# Shaping a minibinder against a DUF982 protein

A tyrosine near the end of a helix, offering both an aromatic ring and a hydroxyl group, marks this site on a DUF982 domain-containing protein from the Rhizobium/Agrobacterium group. Beside it lies a hydrophobic patch bordered by charged residues.

Target sequence: MQRLGVMDWHRSEDFAPLMLVMSGKEEHRLVTSLREIAEALIVAWPTDDGEEYMAAVKICLDAIYGNIPAKAARAALIRAAEEAGIPVITVVH

The binder has 89 residues and faces the site with a β-sheet.

Starting sequence: HISKKELDELLKNKKKVEGKGESVTEYLVRVKIEVNGKTIVYFIEEQLDKNGKIKAYLVLYFEKDDPNSDLVALYLDTEEELAELLASN

Modelled complex:
């Protein structure tokens, strides 16, 4: 059994922030890192079985491994949000 | 404590996901375990070798429900380790 260290969670490069307009307790969720992508998918997601959702979880896991850039997981999160009907905001007025 | 049959049933509805490299096929499954009124959601990726045998399990979940809960990523080599993890929470 091997537990990934905190340093793997903090690797974030060229990761433009985005905001998910979630319902419930966490109305707006700011996502700026790979850890926050994982938190949104595991804790806050309103569905649990979409094809883009499962792909986003997979890509997030691969990024945690260090096999792909965190921005790939960001892109996958946006596709999962579109699938789930979750508005995504990338620019603040 | 979960049995081998219970573990097989939990992993039965896994979905094929894009693998890394030419010889890697990977499966991802979402498993929800309820323990003493508390629900933990695990994402489990079965990583396969080129022969289709499971090489490893990558698991992602939150460890506990207190405000300081950690997001946990584990690399498990064996089905027994996976069964122990799922039974211990």
């Amino acid at each position: 059994m091997q537990r990934l260290g905190v340093m793997d969670w903090h690797r974030s490069e060229d990761f433009a922030p985005l905001m998910l307009v979630m319902s419930g307790k966490e109305e707006h969720r700011l996502v700026t890192s790979l850890r926050e992508i994982a938190e949104a998918l595991i804790v806050a997601w309103p569905t649990d079985d979409g094809e883009e959702y499962m792909a986003a979880v997979k890509i997030c896991l691969d990024a945690i491994y260090g096999n792909i850039p965190a921005k790939a997981a960001r892109a996958a999160l946006i596709r999962a949000a579109e699938e789930a009907g979750i508005p995504v905001i990338t620019v603040v007025h | 404590h979960i049995s081998k049959k219970e573990l097989d049933e939990l992993l039965k509805n896994k979905k094929k996901v894009e693998g890394k490299g030419e010889s890697v096929t990977e499966y991802l499954v979402r498993v929800k375990i309820e323990v003493n009124g508390k629900t933990i959601v695990y994402f489990i990726e079965e990583q396969l070798d080129k022969n289709g045998k499971i090489k490893a399990y990558l698991v992602l979940y939150f460890e506990k429900d207190d405000p300081n809960s950690d997001l946990v990523a584990l690399y498990l080599d064996t089905e027994e380790e996976l069964a122990e993890l799922l039974a211990s929470n």

All structures and outcomes here are computed, not measured, with binding judged by a model's score for the interface. Each step makes one or more replacements in the parent, the best binder so far.

## 1. V72R

V72R, on strand 5, is predicted to be neutral, so the parent stays. The valine rests against target R3, whereas the arginine finds no lasting partner. The binder also shifts, and its S23 gains hydrogen bonds to target K58 and D62, which may offset the loss.

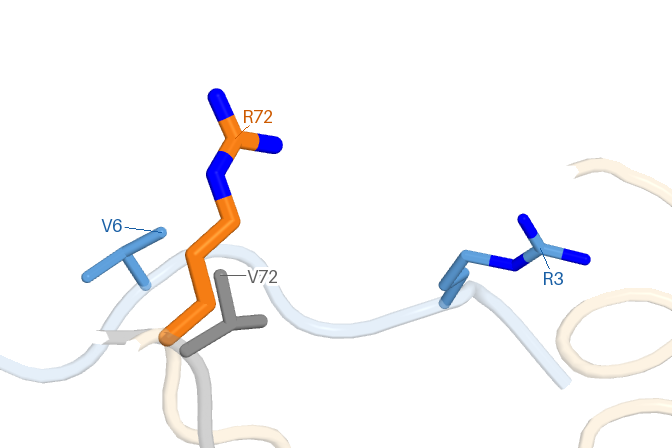
V72R is shown with the old side chain in gray, the new one in orange, and target R3 and V6 in blue. Only one of the repeated predictions is pictured each time, with dashes for its possible hydrogen bonds; a bond that most other predictions lack is treated as absent in the text.

## 2. L74F

L74F, also on strand 5, scores level with the parent and is not kept. Both side chains lie against target M1 and R3. The binder shifts, but the ring reaches no new partner.

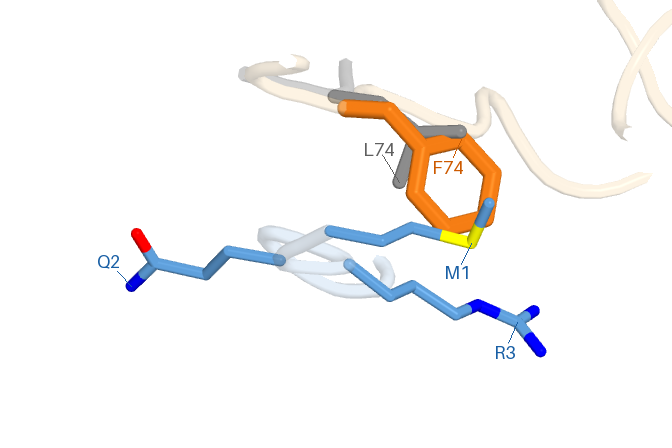
L74F beside target M1, Q2 and R3, with the old binder laid onto the new pose.

## 3. L58R

L58R, on strand 4, is predicted to be beneficial and is carried forward. The leucine touches target Y65; the arginine keeps that contact and adds a salt bridge to target D62. Arginine probably suits this border because its long stem can cover nonpolar surface while its tip reaches the acid.

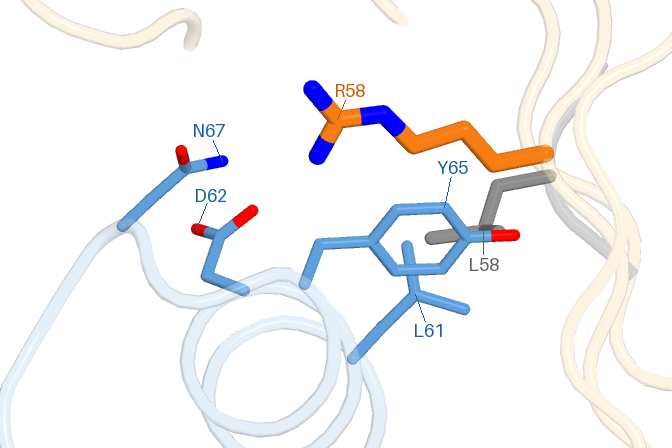
L58R with target L61, D62, Y65 and N67.

## 4. E26Y+Y75Q

E26Y+Y75Q ranks about the same as the parent, which is retained. On strand 2, position 26 trades a salt bridge with target K58 for packing against it. On strand 5, position 75 trades backbone pairing with target Q2 for a backbone hydrogen bond to target Y65. These exchanges may roughly balance.

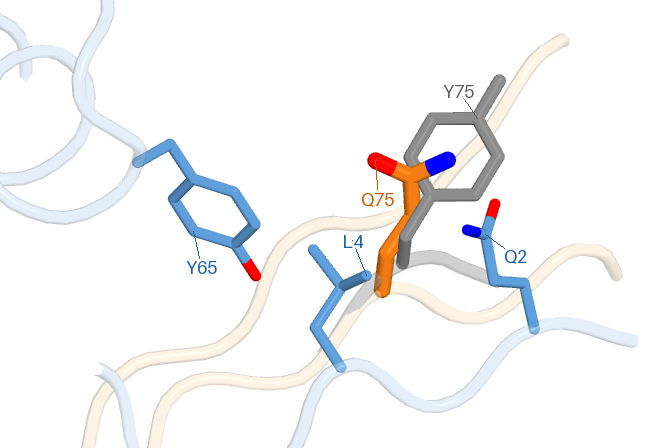
Y75Q near target Q2, L4 and Y65.

## 5. S69W+L76W

S69W+L76W scores far below the parent and is dropped. In a binder loop, W69 keeps the backbone hydrogen bond to target R35 and reaches target E39 and V43. On strand 5, however, W76 loses the leucine's contact with target M1, and binder F43 parts from target Y53 and M54. Either bulky ring could be disturbing the fit.

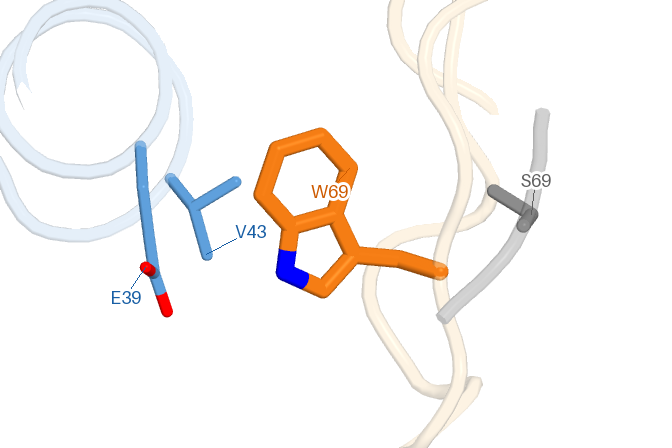
S69W beside target E39 and V43.

## 6. L28F+E81K

L28F+E81K is expected to be a weaker binder and is set aside. On strand 2, F28 retains the leucine's contacts with target M54, V57 and K58 and adds L61. On helix 2, K81 loses the glutamate's faint contact with target M1. These local changes do not readily explain the decline.

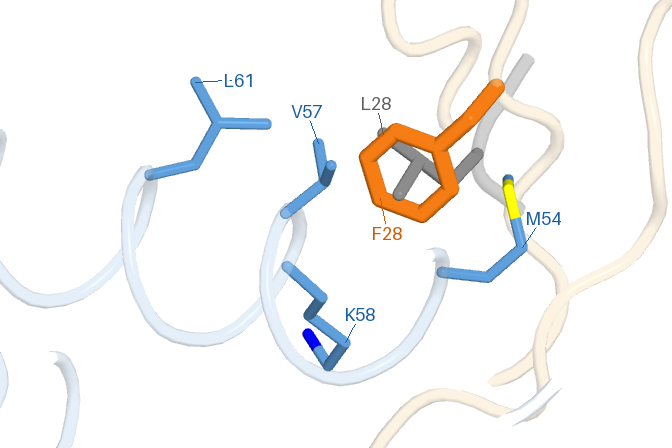
L28F against target M54, V57, K58 and L61.

## 7. L60F+F62R

L60F+F62R, on strand 4, is inferior by the score, and the parent stands. Binder F60 keeps target I42, L61 and I64 and adds W9 and A38. Binder R62 retains only target V43, giving up A38, E39 and I42. Crowding at position 60 or lost coverage at position 62 could be responsible.

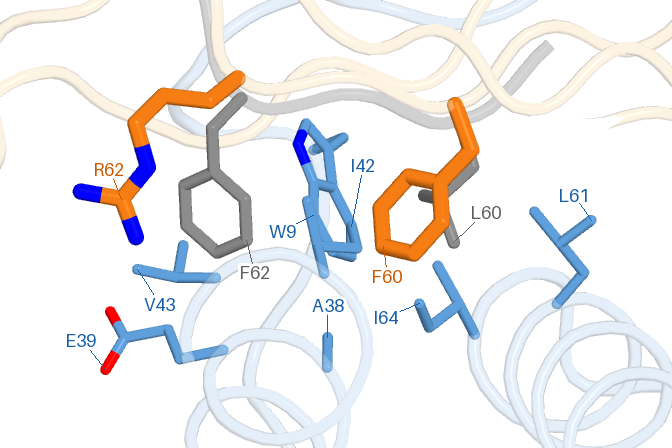
L60F+F62R among target W9, A38, E39, I42, V43, L61 and I64.

## 8. N68K+L74Q

N68K+L74Q is predicted to be neutral and is not adopted. Loop position 68 only grazes target R35 with either side chain. Binder Q74 loses target M1 but keeps the contact with R3 and the backbone hydrogen bond to Y65, suggesting that this position need not be hydrophobic.

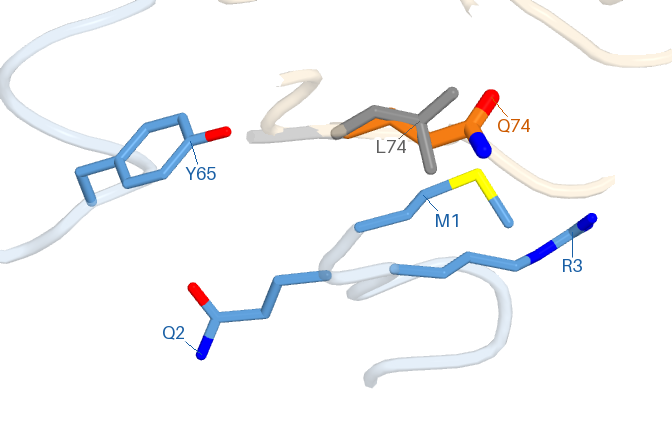
L74Q with target M1, Q2, R3 and Y65.

## 9. L28P+L74K

L28P+L74K ranks lower than the parent and is discarded. Binder P28 exchanges target M54 for L61, while binder K74 loses target M1 and R3. Proline lacks the amide hydrogen used in strand pairing and may distort strand 2, and the lysine may be repelled by target R3.

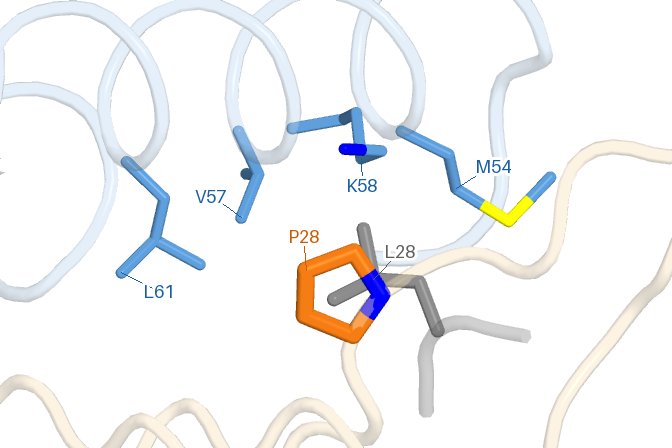
L28P near target M54, V57, K58 and L61.

## 10. A73F+L74Y

A73F+L74Y is expected to be a much weaker binder, so the parent remains. Binder F73 reaches target L61 and I64, but the alanine's backbone pairing with target L4 is gone. Binder Y74 loses target M1 and the backbone hydrogen bond to Y65. The added bulk plausibly pries strand 5 away from the target's N-terminal segment.

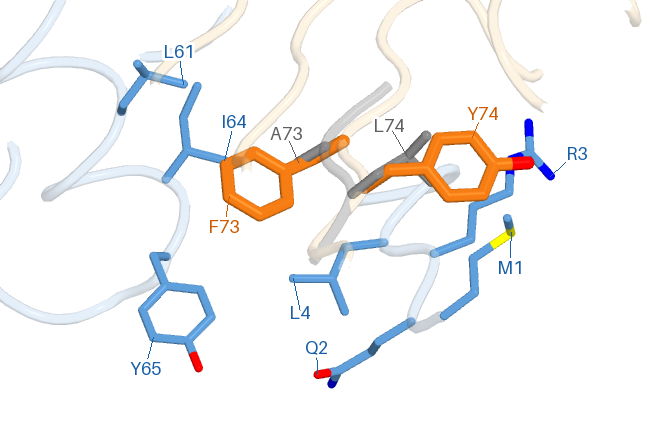
A73F+L74Y with target M1, Q2, R3, L4, L61, I64 and Y65.

## 11. F43M+F62K

F43M+F62K is superior by the score and becomes the parent. On strand 3, M43 keeps target Y53 and V57 but releases I42 and M54. Binder K62 keeps target E39 and V43 but releases A38 and I42. Meanwhile, binder R30 gains hydrogen bonds to the backbone of target L41 and I42.

Flexible chains in place of rings may let R30 settle, and lysine complements the nearby acid. Positive charge alone is no guarantee, since the pair containing F62R ranks lower in step 7.

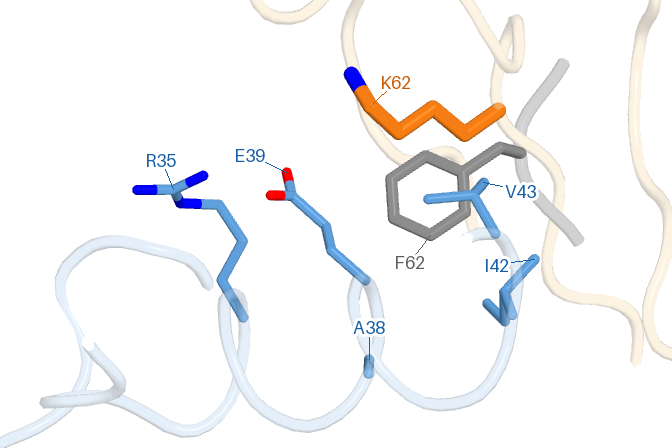
F62K beside target R35, A38, E39, I42 and V43.

## 12. E26D+R58E

E26D+R58E is predicted to be deleterious and is not kept. The shorter binder D26 still forms a salt bridge with target K58, though it no longer lies along that side chain. Binder E58 keeps target Y65 but loses L61 and the bridge to D62. Placing an acid near an acid is a likely cost, consistent with step 3.

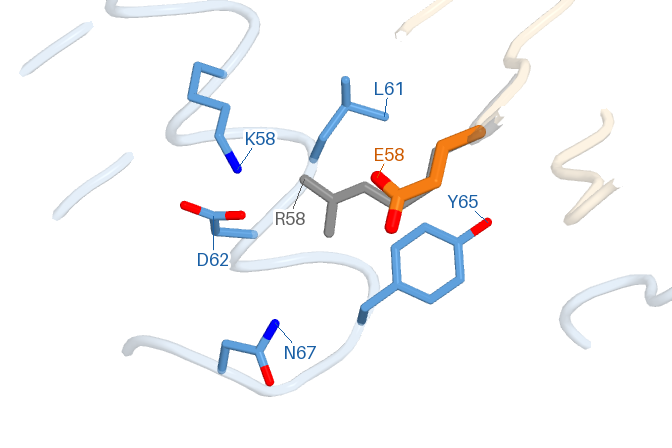
R58E with target K58, L61, D62, Y65 and N67.

## 13. E26S+D70M

E26S+D70M scores above the parent, and both replacements are carried forward. Binder S26 makes a hydrogen bond to target K58 in place of the salt bridge. Loop residue 70 leaves target V6 and only brushes R3. The small serine may let the neighbouring loop approach, since binder S23 now hydrogen-bonds to target D62, and the backbone of binder V24 to target K58. Neither replacement is tested alone.

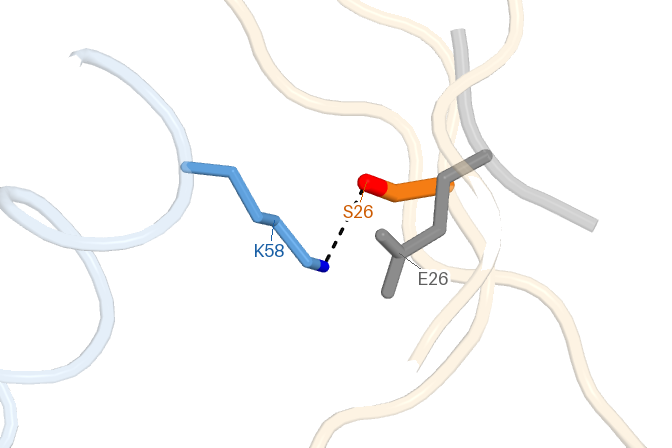
E26S next to target K58.

## 14. S23Q+E45F

S23Q+E45F ranks far lower and is rejected. Binder Q23 loses the serine's hydrogen bond to target D62. On strand 3, F45 touches target K58 and L61 but cannot form the glutamate's salt bridge. Binder V24 and S26 also lose their bonds to target K58, so the collapse of this polar network is a likely cause.

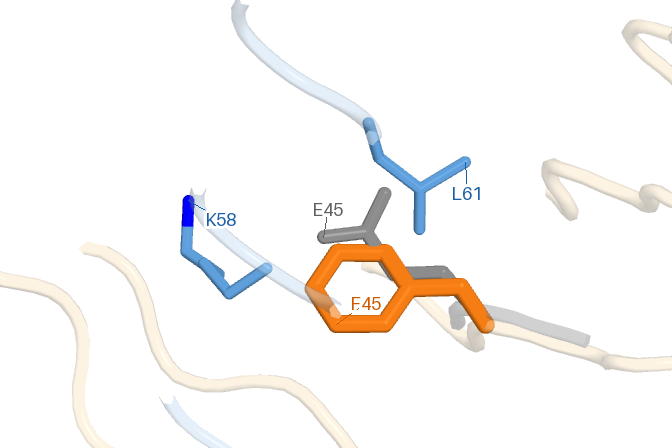
E45F against target K58 and L61.

## 15. L71F+A73D

L71F+A73D scores on a par with the parent, which stays. In the loop before strand 5, F71 keeps target W9 and E39 and adds A38 and I42. Binder D73 preserves the backbone pairing with target L4. The contrast with step 10 suggests that this pairing matters more than hydrophobicity at position 73.

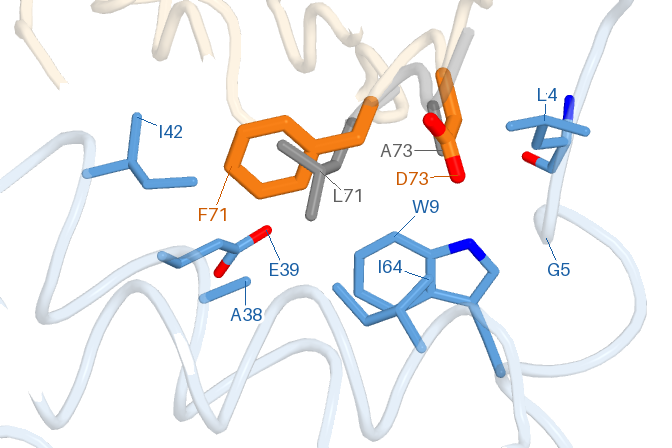
L71F+A73D among target L4, G5, W9, A38, E39, I42 and I64.

## 16. R30H+L60G

R30H+L60G is predicted to be strongly deleterious and is dropped. From strand 2, R30 hydrogen-bonds to the backbone of target L41, I42, W45 and T47 and forms a salt bridge with D48. Histidine loses these bonds, although it still touches target D48 and hydrogen-bonds to Y53. Binder G60 loses target L61 and I64 and scarcely reaches I42, probably leaving a cavity. Either loss could be costly.

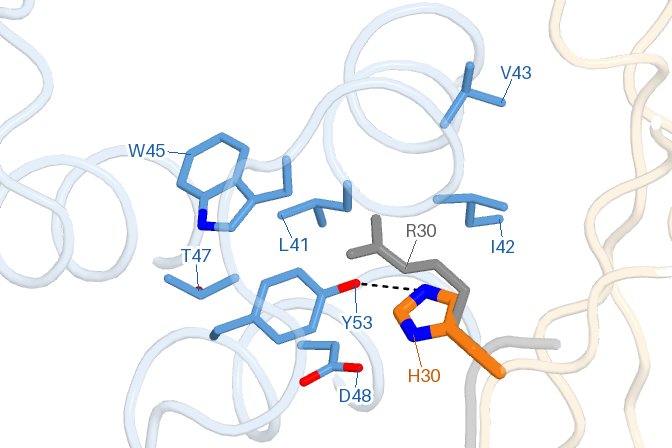
R30H with target L41, I42, V43, W45, T47, D48 and Y53.

## 17. L28F+M43R

L28F+M43R is far inferior by the score and is not adopted. Binder F28 exchanges target M54 for L61. Binder R43 gives up target V57 and hydrogen-bonds to Y53, while binder R30 loses its bonds to the backbone of target L41 and W45. A new charge on this hydrophobic patch may displace R30, though the larger ring could contribute.

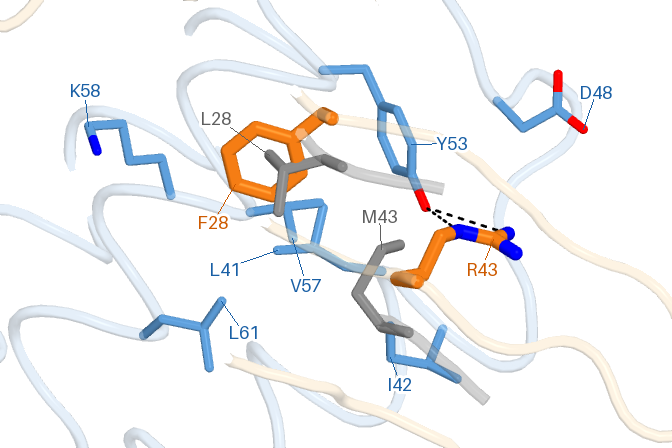
L28F+M43R near target L41, I42, D48, Y53, V57, K58 and L61.

## What the predictions favor

The best design comes from step 13. It carries E26S+F43M+L58R+F62K+D70M and is expected to be a much stronger binder than the start.

Final sequence: HISKKELDELLKNKKKVEGKGESVTSYLVRVKIEVNGKTIVYMIEEQLDKNGKIKAYRVLYKEKDDPNSMLVALYLDTEEELAELLASN

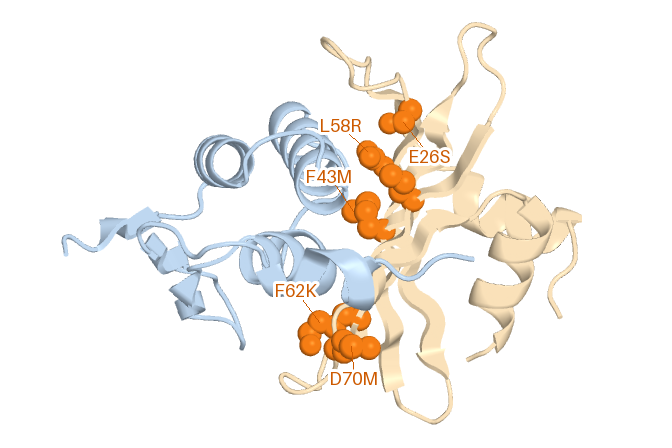
The final complex has the target in pale blue, the binder in pale orange, and side chains that differ from the start as orange spheres.

At the centre, the predictions favor moderately sized hydrophobic side chains: binder L28, M43 and L60 together cover target I42, M54, V57, L61 and I64. Variants with phenylalanine or proline at 28, arginine at 43, or phenylalanine or glycine at 60 all rank lower, although each includes a second replacement.

Around that centre, they favor complementary polar groups. Binder R58, the only gain isolated by a single replacement, pairs with target D62 while resting on Y65. Binder R30 reaches target D48 and the nearby backbone, and binder K62 sits beside target E39. Serines at binder positions 23 and 26, with the acid at 45, engage target K58 and D62. An acid at binder position 58, a shorter residue at 30 and a ring at 45 appear only in lower-ranking variants.

Along the edge, they favor keeping the backbone of binder residues 73 and 75 paired with target L4 and Q2. Binder positions 72 and 74 tolerate some variety, but large aromatic side chains at 73 and 76 are best avoided.